Engineer: The target is a Corynebacterium 6-phosphogluconolactonase, with this sequence: MPLETIKVQDLDAVIQRAANGIEQVLRSARQGSGLYQDGMARIVLTGGGAGIGTLQELARRGTDISNAHFFFGDERNVPSEHPDSNEGQARAALLEAAEIPEAQIHGMQLDGSAMQEAADAYEQAIKEFAPDGFDLHLLGMGGEGHINSLFPESSATAERERLVCPVEDSPKPPAQRVTLTLPAVALAQRVWLLVAGEEKAEAVRMLQAAVSPDQCPAAGAHGREETLLIVAENACT

The starting design is a 68-residue minibinder: LTEKERKEMQKDLDILERHYPDFMAGLAMKLDEAGDDAEENDKLEAKFIKFMKFLARELRKVYNKYLA

Predicted structure:
């Protein structure tokens, strides 16, 4: 679906809009209108200020998130107890206090060792628990347009067949990561880019100009039913 | 320790060794971006302390697995 832009005032407004939308996705799934019509949503979470901030807001609201399977868009090659773990941060922000069953939290199980086995296993977990894709894929965006760990000119960004692959040389520390690919993002019904900050403004311009995904990986992100850019005013300069 | 156990311990230690330079590189970038923003610097200090506690726990796991 073509990118739709929703301009909001600031980071908090991005977070509020995302939290409102997640509540609606969860409500629809509970009523039998989710992708799988089993009462459960499949939601891919993202790290970063907007992604974790959205989970913190859901926790503050006391939102019932029990009817979801949670996945991660990328993960640093560290255990979930490491402070840089996206899974660890999501658990601390929301999932632990909400007492989400372990069977509904699909982490990448990284420990600093070889990543290919973890990537292959995560692709199998997606095929088992989300074979027809996701109800929602949340994305941040870097100042150079990266999403997940898909960076400009990277072989991971060029991947068109695998759903999950390792990244050995991320320009942002830590260098080793496992990431969902553009094919995996395309499995989502809804894709939301959550963007705030002046440092994102050039990437937002590239995204709206629909430059190639090799130049701006976010430009390759498309949902089946909806593709939203939820963007703060300071990233629209 | 057997030769097999020594090799496995060295593998576990090699993984832990990589965590430090990777974390410190990320922290250095964030400190540079934060400049003199006191709130961000406080968050980064707390993150550093969490990392040091993480390393201590991981070293204890290696000690307990091979040496206790």
């Amino acid at each position: 679906m073509p990118l739709e832009t929703i301009k909001v005032q600031d980071l908090d407004a991005v977070i509020q809009r995302a939290a409102n939308g997640i509540e609606q996705v969860l409500r629809s799934a509970r009523q039998g209108s989710g992708l799988y019509q089993d009462g459960m949503a499949r939601i891919v979470l993202t790290g970063g200020g907007a992604g974790i901030g959205t989970l913190q807001e859901l926790a503050r609201r006391g939102t019932d998130i029990s009817n979801a399977h949670f996945f991660f868009g990328d993960e640093r090659n560290v255990p979930s107890e490491h402070p840089d773990s996206n899974e660890g941060q999501a658990r601390a922000a929301l999932l632990e206090a909400a007492e989400i069953p372990e069977a509904q939290i699909h982490g990448m199980q990284l420990d600093g060792s070889a990543m290919q086995e973890a990537a292959d296993a995560y692709e199998q977990a997606i095929k088992e628990f989300a074979p027809d894709g996701f109800d929602l894929h949340l994305l941040g965006m870097g100042g150079e347009g990266h999403i997940n760990s898909l960076f400009p000119e990277s072989s991971a960004t060029a991947e068109r067949e695998r759903l999950v692959c390792p990244v050995e040389d991320s320009p942002k520390p830590p260098a080793q990561r496992v990431t969902l690919t553009l094919p995996a993002v395309a499995l989502a019904q809804r894709v939301w880019l959550l963007v705030a900050g002046e440092e994102k403004a050039e990437a937002v311009r590239m995204l709206q100009a629909a430059v190639s995904p090799d130049q701006c990986p976010a430009a390759g992100a498309h949902g089946r039913e909806e593709t939203l850019l939820i963007v703060a005013e300071n990233a629209c300069t | 320790l057997t030769e097999k156990e020594r090799k496995e311990m060295q593998k576990d230690l090699d993984i832990l060794e990589r965590h430090y330079p990777d974390f410190m590189a990320g922290l250095a970038m964030k400190l540079d971006e934060a400049g003199d923003d006191a709130e961000e610097n406080d968050k980064l200090e707390a993150k550093f302390i969490k990392f040091m506690k993480f390393l201590a726990r991981e070293l204890r796991k290696v000690y307990n697995k091979y040496l206790a």

How does it sit?

Analyst: Two helices lie against target loops. On binder helix 1, I15 rests against target G112 and S113, R18 hydrogen-bonds to the G112 backbone, H19 meets V78, D22 meets P174, and A25 and M29 cover P173. On helix 2, K47 touches target P83 and forms a salt bridge with D84, F51 lies against H82 and P83, and F54 against P79, E81 and H82. All structures and binding changes here are computed predictions, not measurements.

Engineer: How do the binder changes D12E, K47Y and L67F affect binding?

Analyst: They boost predicted binding, and this variant becomes the parent. Y47 trades the salt bridge for a hydrogen bond to target D84 and lies against both P83 and D84. A ring plausibly suits that proline, though the changes are not separated. Positions 12 and 67 make no lasting contact. Meanwhile, binder D22 leaves P174, and binder E58 nears the like-charged target E81.

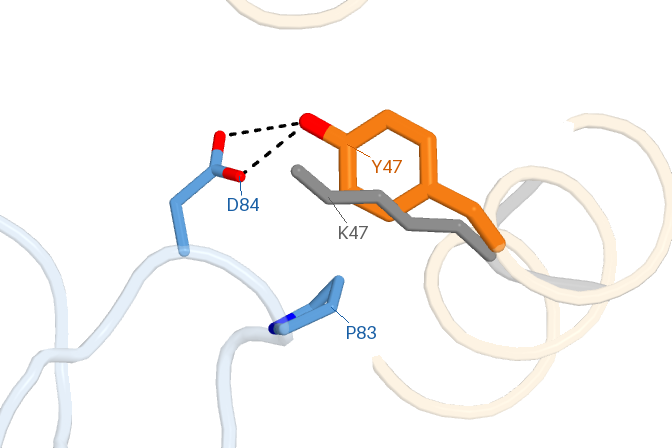
K47Y beside target P83 and D84, with the old side chain gray, the new one orange and target residues blue. Here and below, any dashes link polar atoms that lie close in one sampled model; some don't hold up in repeat predictions, and the text doesn't count them.

Engineer: Do H19W, E40M and A46P disrupt association with the target?

Analyst: No, association is predicted to improve, and all three carry forward. H19 touched only target V78, whereas W19 spans V78, P79, D111 and G112 and hydrogen-bonds to the N77 backbone. The large indole probably helps by bridging two loops, since positions 40 and 46 stay off the target. Binder R18 also gains a hydrogen bond to Q176, D22 returns to P174, and the E58 repulsion disappears.

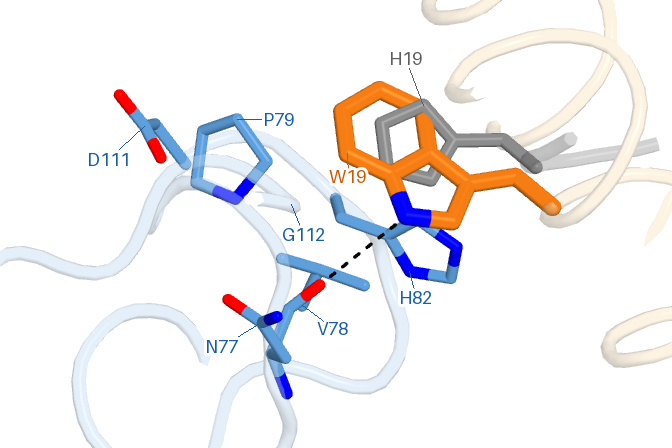
H19W among target N77, V78, P79, H82, D111 and G112.

Engineer: True or false: I15V, A25L and F54K strengthen binding.

Analyst: False; predicted binding gets much weaker, and the parent stays. The variant has no reliable placement, so its contacts are unknown. In the parent, I15 meets target G112, A25 meets P173, and F54 covers P79, E81 and H82. Losing that ring could be costly, as could shortening position 15 or crowding position 25.

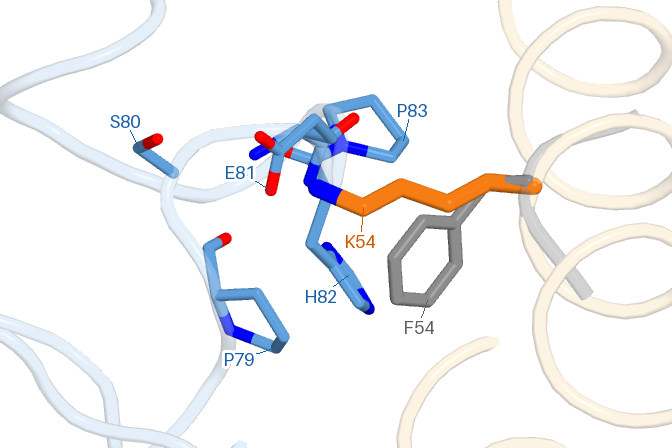
F54K laid onto the parent's pose, near target P79, S80, E81, H82 and P83.

Engineer: What is the expected affinity change for K50H, F51L and R57K?

Analyst: A large predicted decrease. H50 keeps the contact with target P83 and adds a hydrogen bond to the E81 backbone. L51 still meets H82 and P83, while K57 loses a marginal touch on E81. These contacts hardly explain the drop, though leucine may fit the target's rings less well than phenylalanine.

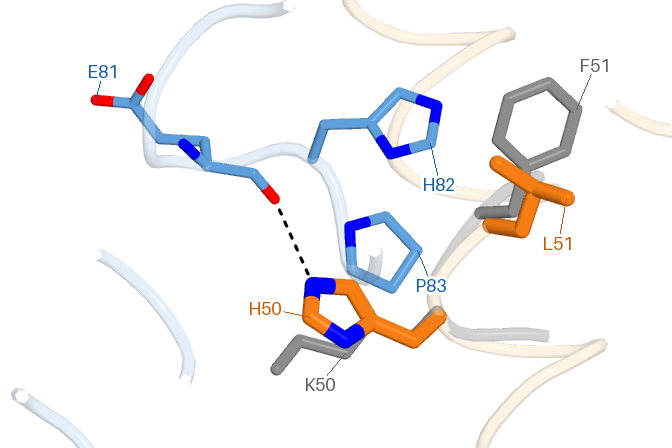
F51L and K50H beside target E81, H82 and P83.

Engineer: Relative to the parent, is the variant with P21K and N41L tighter or looser?

Analyst: Tighter, by prediction, and it becomes the parent. Neither position holds a contact with the target before or after, so the interface offers no explanation. Removing a proline from helix 1 may steady the stretch carrying R18, W19 and D22, but that is inference, and N41L could contribute.

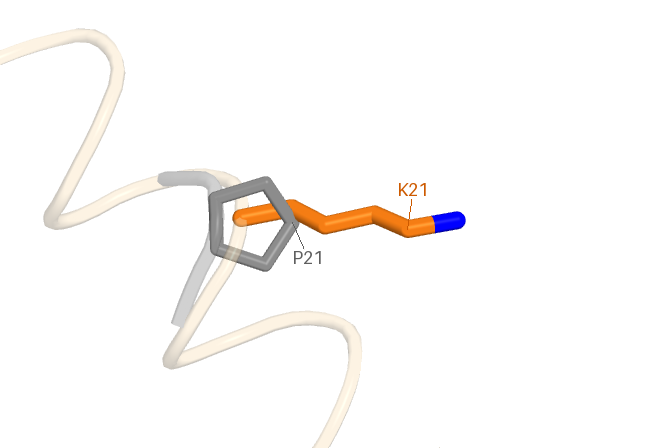
P21K, with no target residue close enough to be drawn.

Engineer: Do I15Y, K50V and F54H weaken or strengthen the binder's grip?

Analyst: They weaken the modelled grip greatly, leaving no trustworthy pose. The parent has I15 against target G112 and S113, K50 against P83, and F54 across P79, E81, H82 and P83. Tyrosine may be too bulky, valine too short or histidine too polar; the causes cannot be separated.

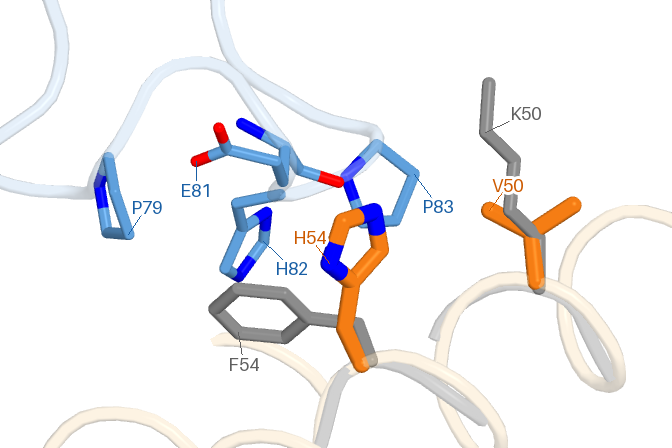
F54H and K50V laid onto the parent's pose, near target P79, E81, H82 and P83.

Engineer: Briefly, what do Y47P and F51V do to binding?

Analyst: They erode predicted binding sharply. P47 gives up the tyrosine's hold on target P83 and D84, and V51 keeps P83 but loses H82. Binder I15 also slips off S113. Both changes remove a ring facing the same loop, and proline may distort helix 2 as well.

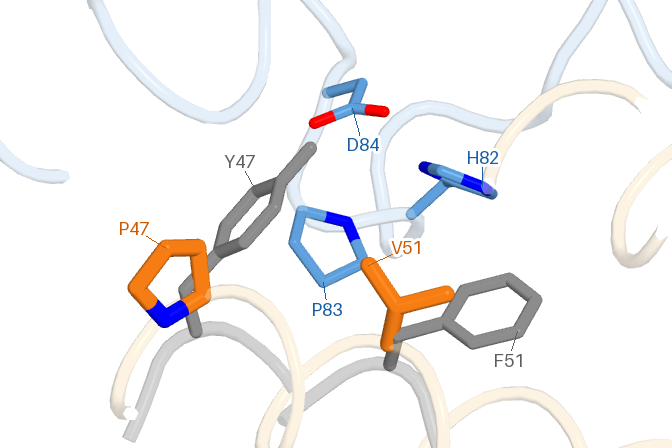
F51V and Y47P beside target H82, P83 and D84.

Engineer: Do R18I and F54W disrupt association?

Analyst: Yes, association is predicted to suffer. Isoleucine cannot make the arginine's hydrogen bonds to target Q176 and the G112 backbone, and it loses contact altogether. W54 covers the same residues as F54, although binder Y47 comes off P83. The lost arginine is the likelier cause, but tryptophan is not cleared.

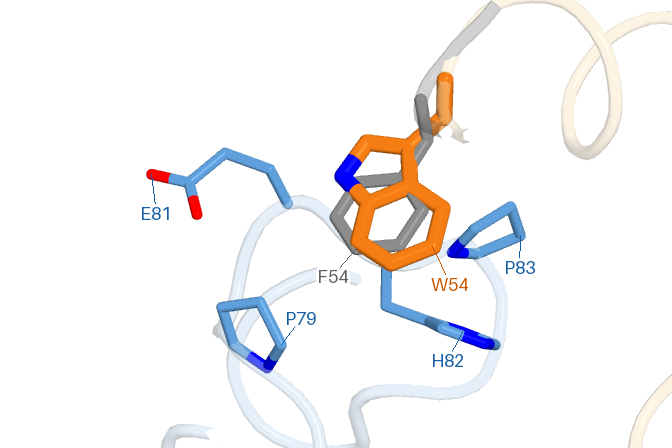
F54W against target P79, E81, H82 and P83.

Engineer: True or false: F23L, G26N and K50Q strengthen binding.

Analyst: False; modelled binding gets weaker. F23 only grazed target H82, P83 and D84, and L23 no longer does. N26 sits more fully against P173 than glycine did, and Q50 keeps P83. Binder W19 gains H82 while I15 loses S113. These mixed shifts give no clear reason for the loss.

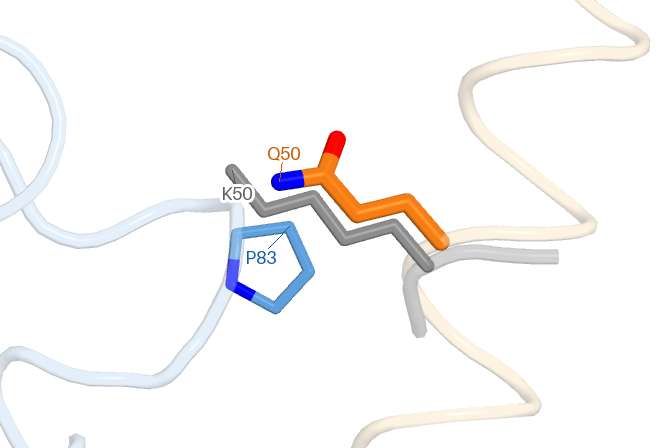
K50Q beside target P83.

Engineer: What affinity change is expected from R18H, Y47K and F54Y?

Analyst: A large decrease in the prediction. H18 loses the arginine's hydrogen bonds and only brushes target Q176. K47 makes no lasting contact here, and Y54 loses P79. Binder W19 gains H82 but leaves D111, and I15 leaves S113. Loosening both helices at once probably explains the size of the drop.

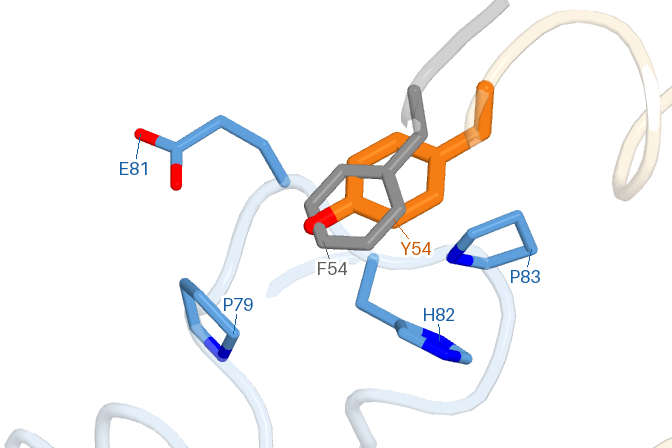
F54Y near target P79, E81, H82 and P83.

Engineer: Is the variant with D22E, Y47N and K50R tighter or looser than the parent?

Analyst: Looser, as modelled. E22 still meets target P174, and R50 still meets P83. The visible loss is at N47, which just skims P83 and has no hydrogen bond to D84. Asparagine is polar but probably too short to stand in for tyrosine.

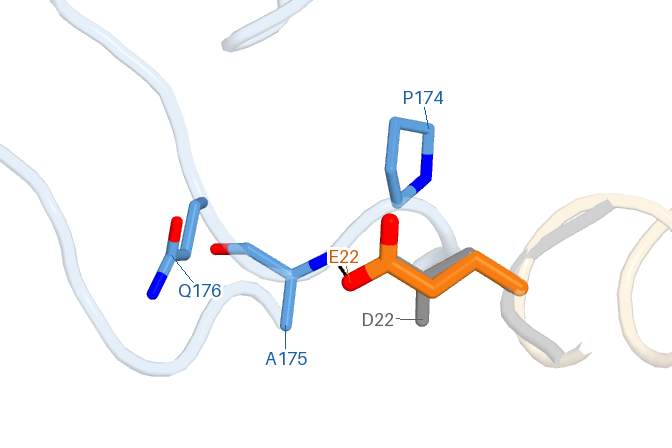
D22E near target P174, A175 and Q176.

Engineer: Do R18Y, D22N and R57V weaken or strengthen the grip?

Analyst: They weaken the predicted grip greatly. Y18 lies against target Q176 but hydrogen-bonds to neither it nor G112, suggesting that bulk cannot replace arginine's donors. N22 keeps P174 while shedding its charge, V57 loses a faint contact with E81, and binder I15 leaves S113. Any of these may add to the cost.

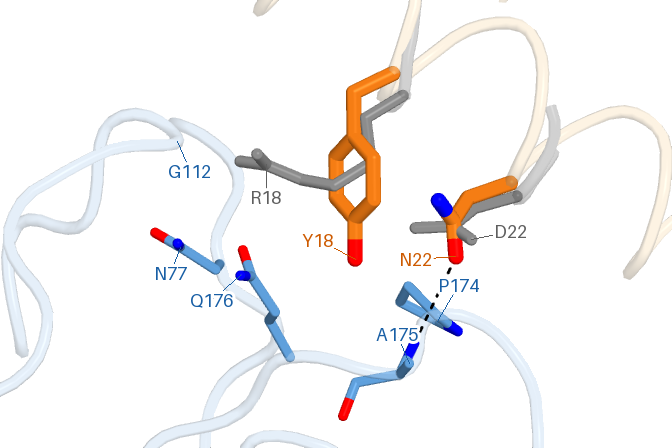
R18Y and D22N near target N77, G112, P174, A175 and Q176.

Engineer: How do G26D, Y47M and F51Q change binding?

Analyst: They erode computed binding. D26 reaches target P173 but brings a negative charge near D84. M47 loses P83 and D84, and Q51 swaps the ring's contact with H82 and P83 for a hydrogen bond to H82. That bond apparently cannot offset the repulsion and the lost aromatic surface.

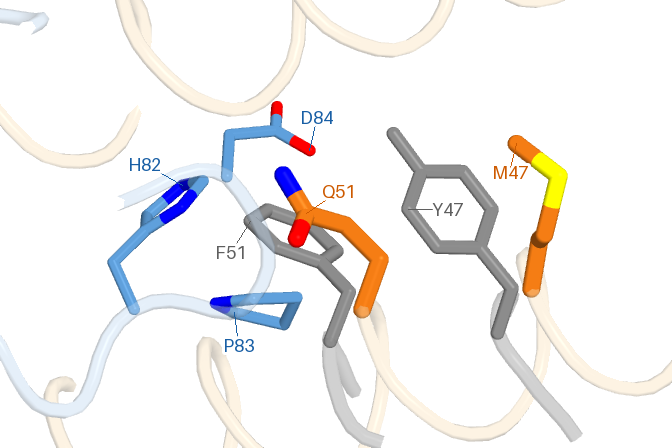
F51Q and Y47M near target H82, P83 and D84.

Engineer: Do R18S, A25S and F54Y disrupt association?

Analyst: Yes, the predicted association is weaker. S18 falls short of target G112 and Q176, while S25 keeps P173. Y54 again loses P79, binder Y47 leaves P83, and W19 picks up H82. Tyrosine may sit differently from phenylalanine here, but both F54Y variants also lack R18, so its own cost is uncertain.

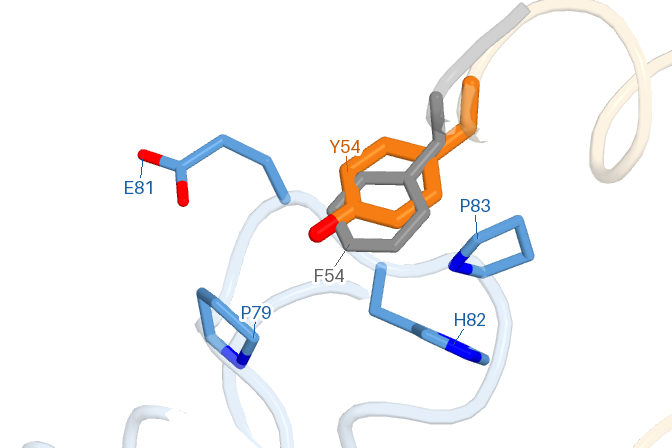
F54Y beside target P79, E81, H82 and P83.

Engineer: True or false: W19F, M40E and Y47K strengthen binding.

Analyst: False; binding is expected to weaken. F19 keeps target V78, P79 and G112 and adds H82, but loses D111 and, lacking the indole NH, the bond to N77. K47 touches P83 and this time restores the D84 salt bridge. Position 40 stays off the target, and binder R18 rests less closely against Q176. All this fits a preference for W19 and Y47 without isolating either.

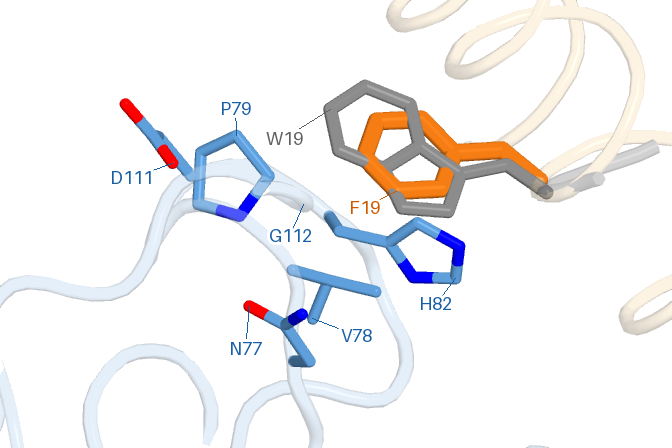
W19F among target N77, V78, P79, H82, D111 and G112.

Engineer: What is the expected affinity change for I15T, D22N and Y47W?

Analyst: A large predicted decrease. W47 preserves the tyrosine's contacts, including the hydrogen bond to target D84, and N22 keeps P174. T15, however, loses S113 and only grazes D111 and G112, while binder R18 again eases away from Q176. The smaller, polar threonine is a suspect, but D22N appears in another large drop too.

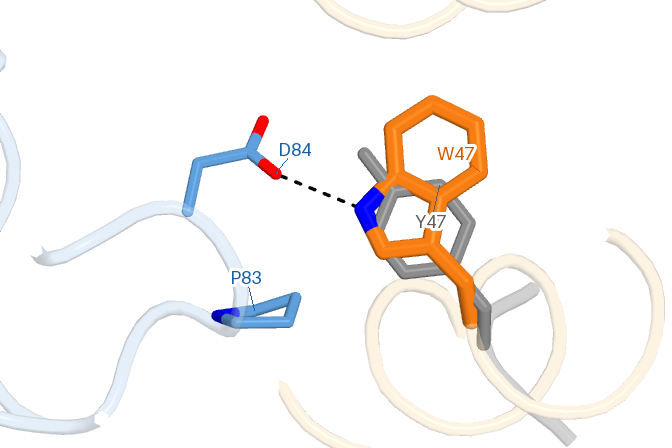
Y47W against target P83 and D84.

Engineer: Which design is best overall?

Analyst: The parent from round five, carrying D12E, H19W, P21K, E40M, N41L, A46P, K47Y and L67F. Its predicted binding is far better than the start's, and its interface is modelled with confidence. Its sequence is: LTEKERKEMQKELDILERWYKDFMAGLAMKLDEAGDDAEMLDKLEPYFIKFMKFLARELRKVYNKYFA

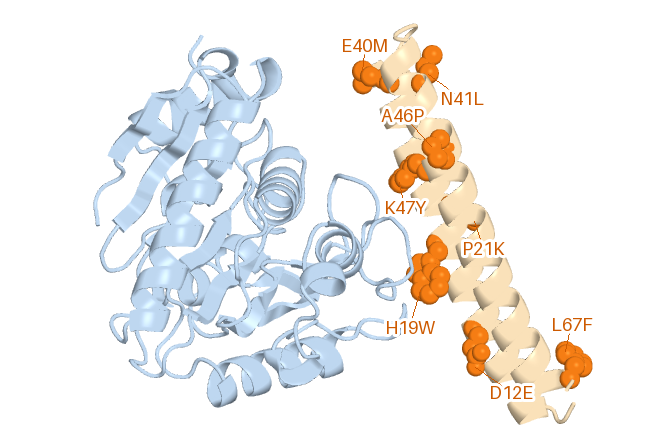
The final complex, with the target pale blue, the binder pale orange and side chains that differ from the start as orange spheres.

Engineer: What does this target want from a binder?

Analyst: The predictions favor aromatic rings against its proline-rich loops, secured by well-placed hydrogen bonds. On binder helix 1, that means tryptophan at 19, bridging target V78 and P79 to D111 and G112 while bonding to N77, and arginine at 18, reaching G112 and Q176. Isoleucine at 15 covers G112 and S113, while D22, A25 and M29 line P173 and P174. On helix 2, they favor tyrosine at 47 for target P83 and D84, lysine at 50 beside P83, and phenylalanines at 51 and 54 over the stretch from P79 to P83.

They argue against replacing R18 or I15, shrinking or adding polarity to the interface rings, placing an acid near target D84, and putting proline at 21 or 47. Because the changes come in groups, these preferences are inferences, and keeping the same contacts does not guarantee the same predicted affinity.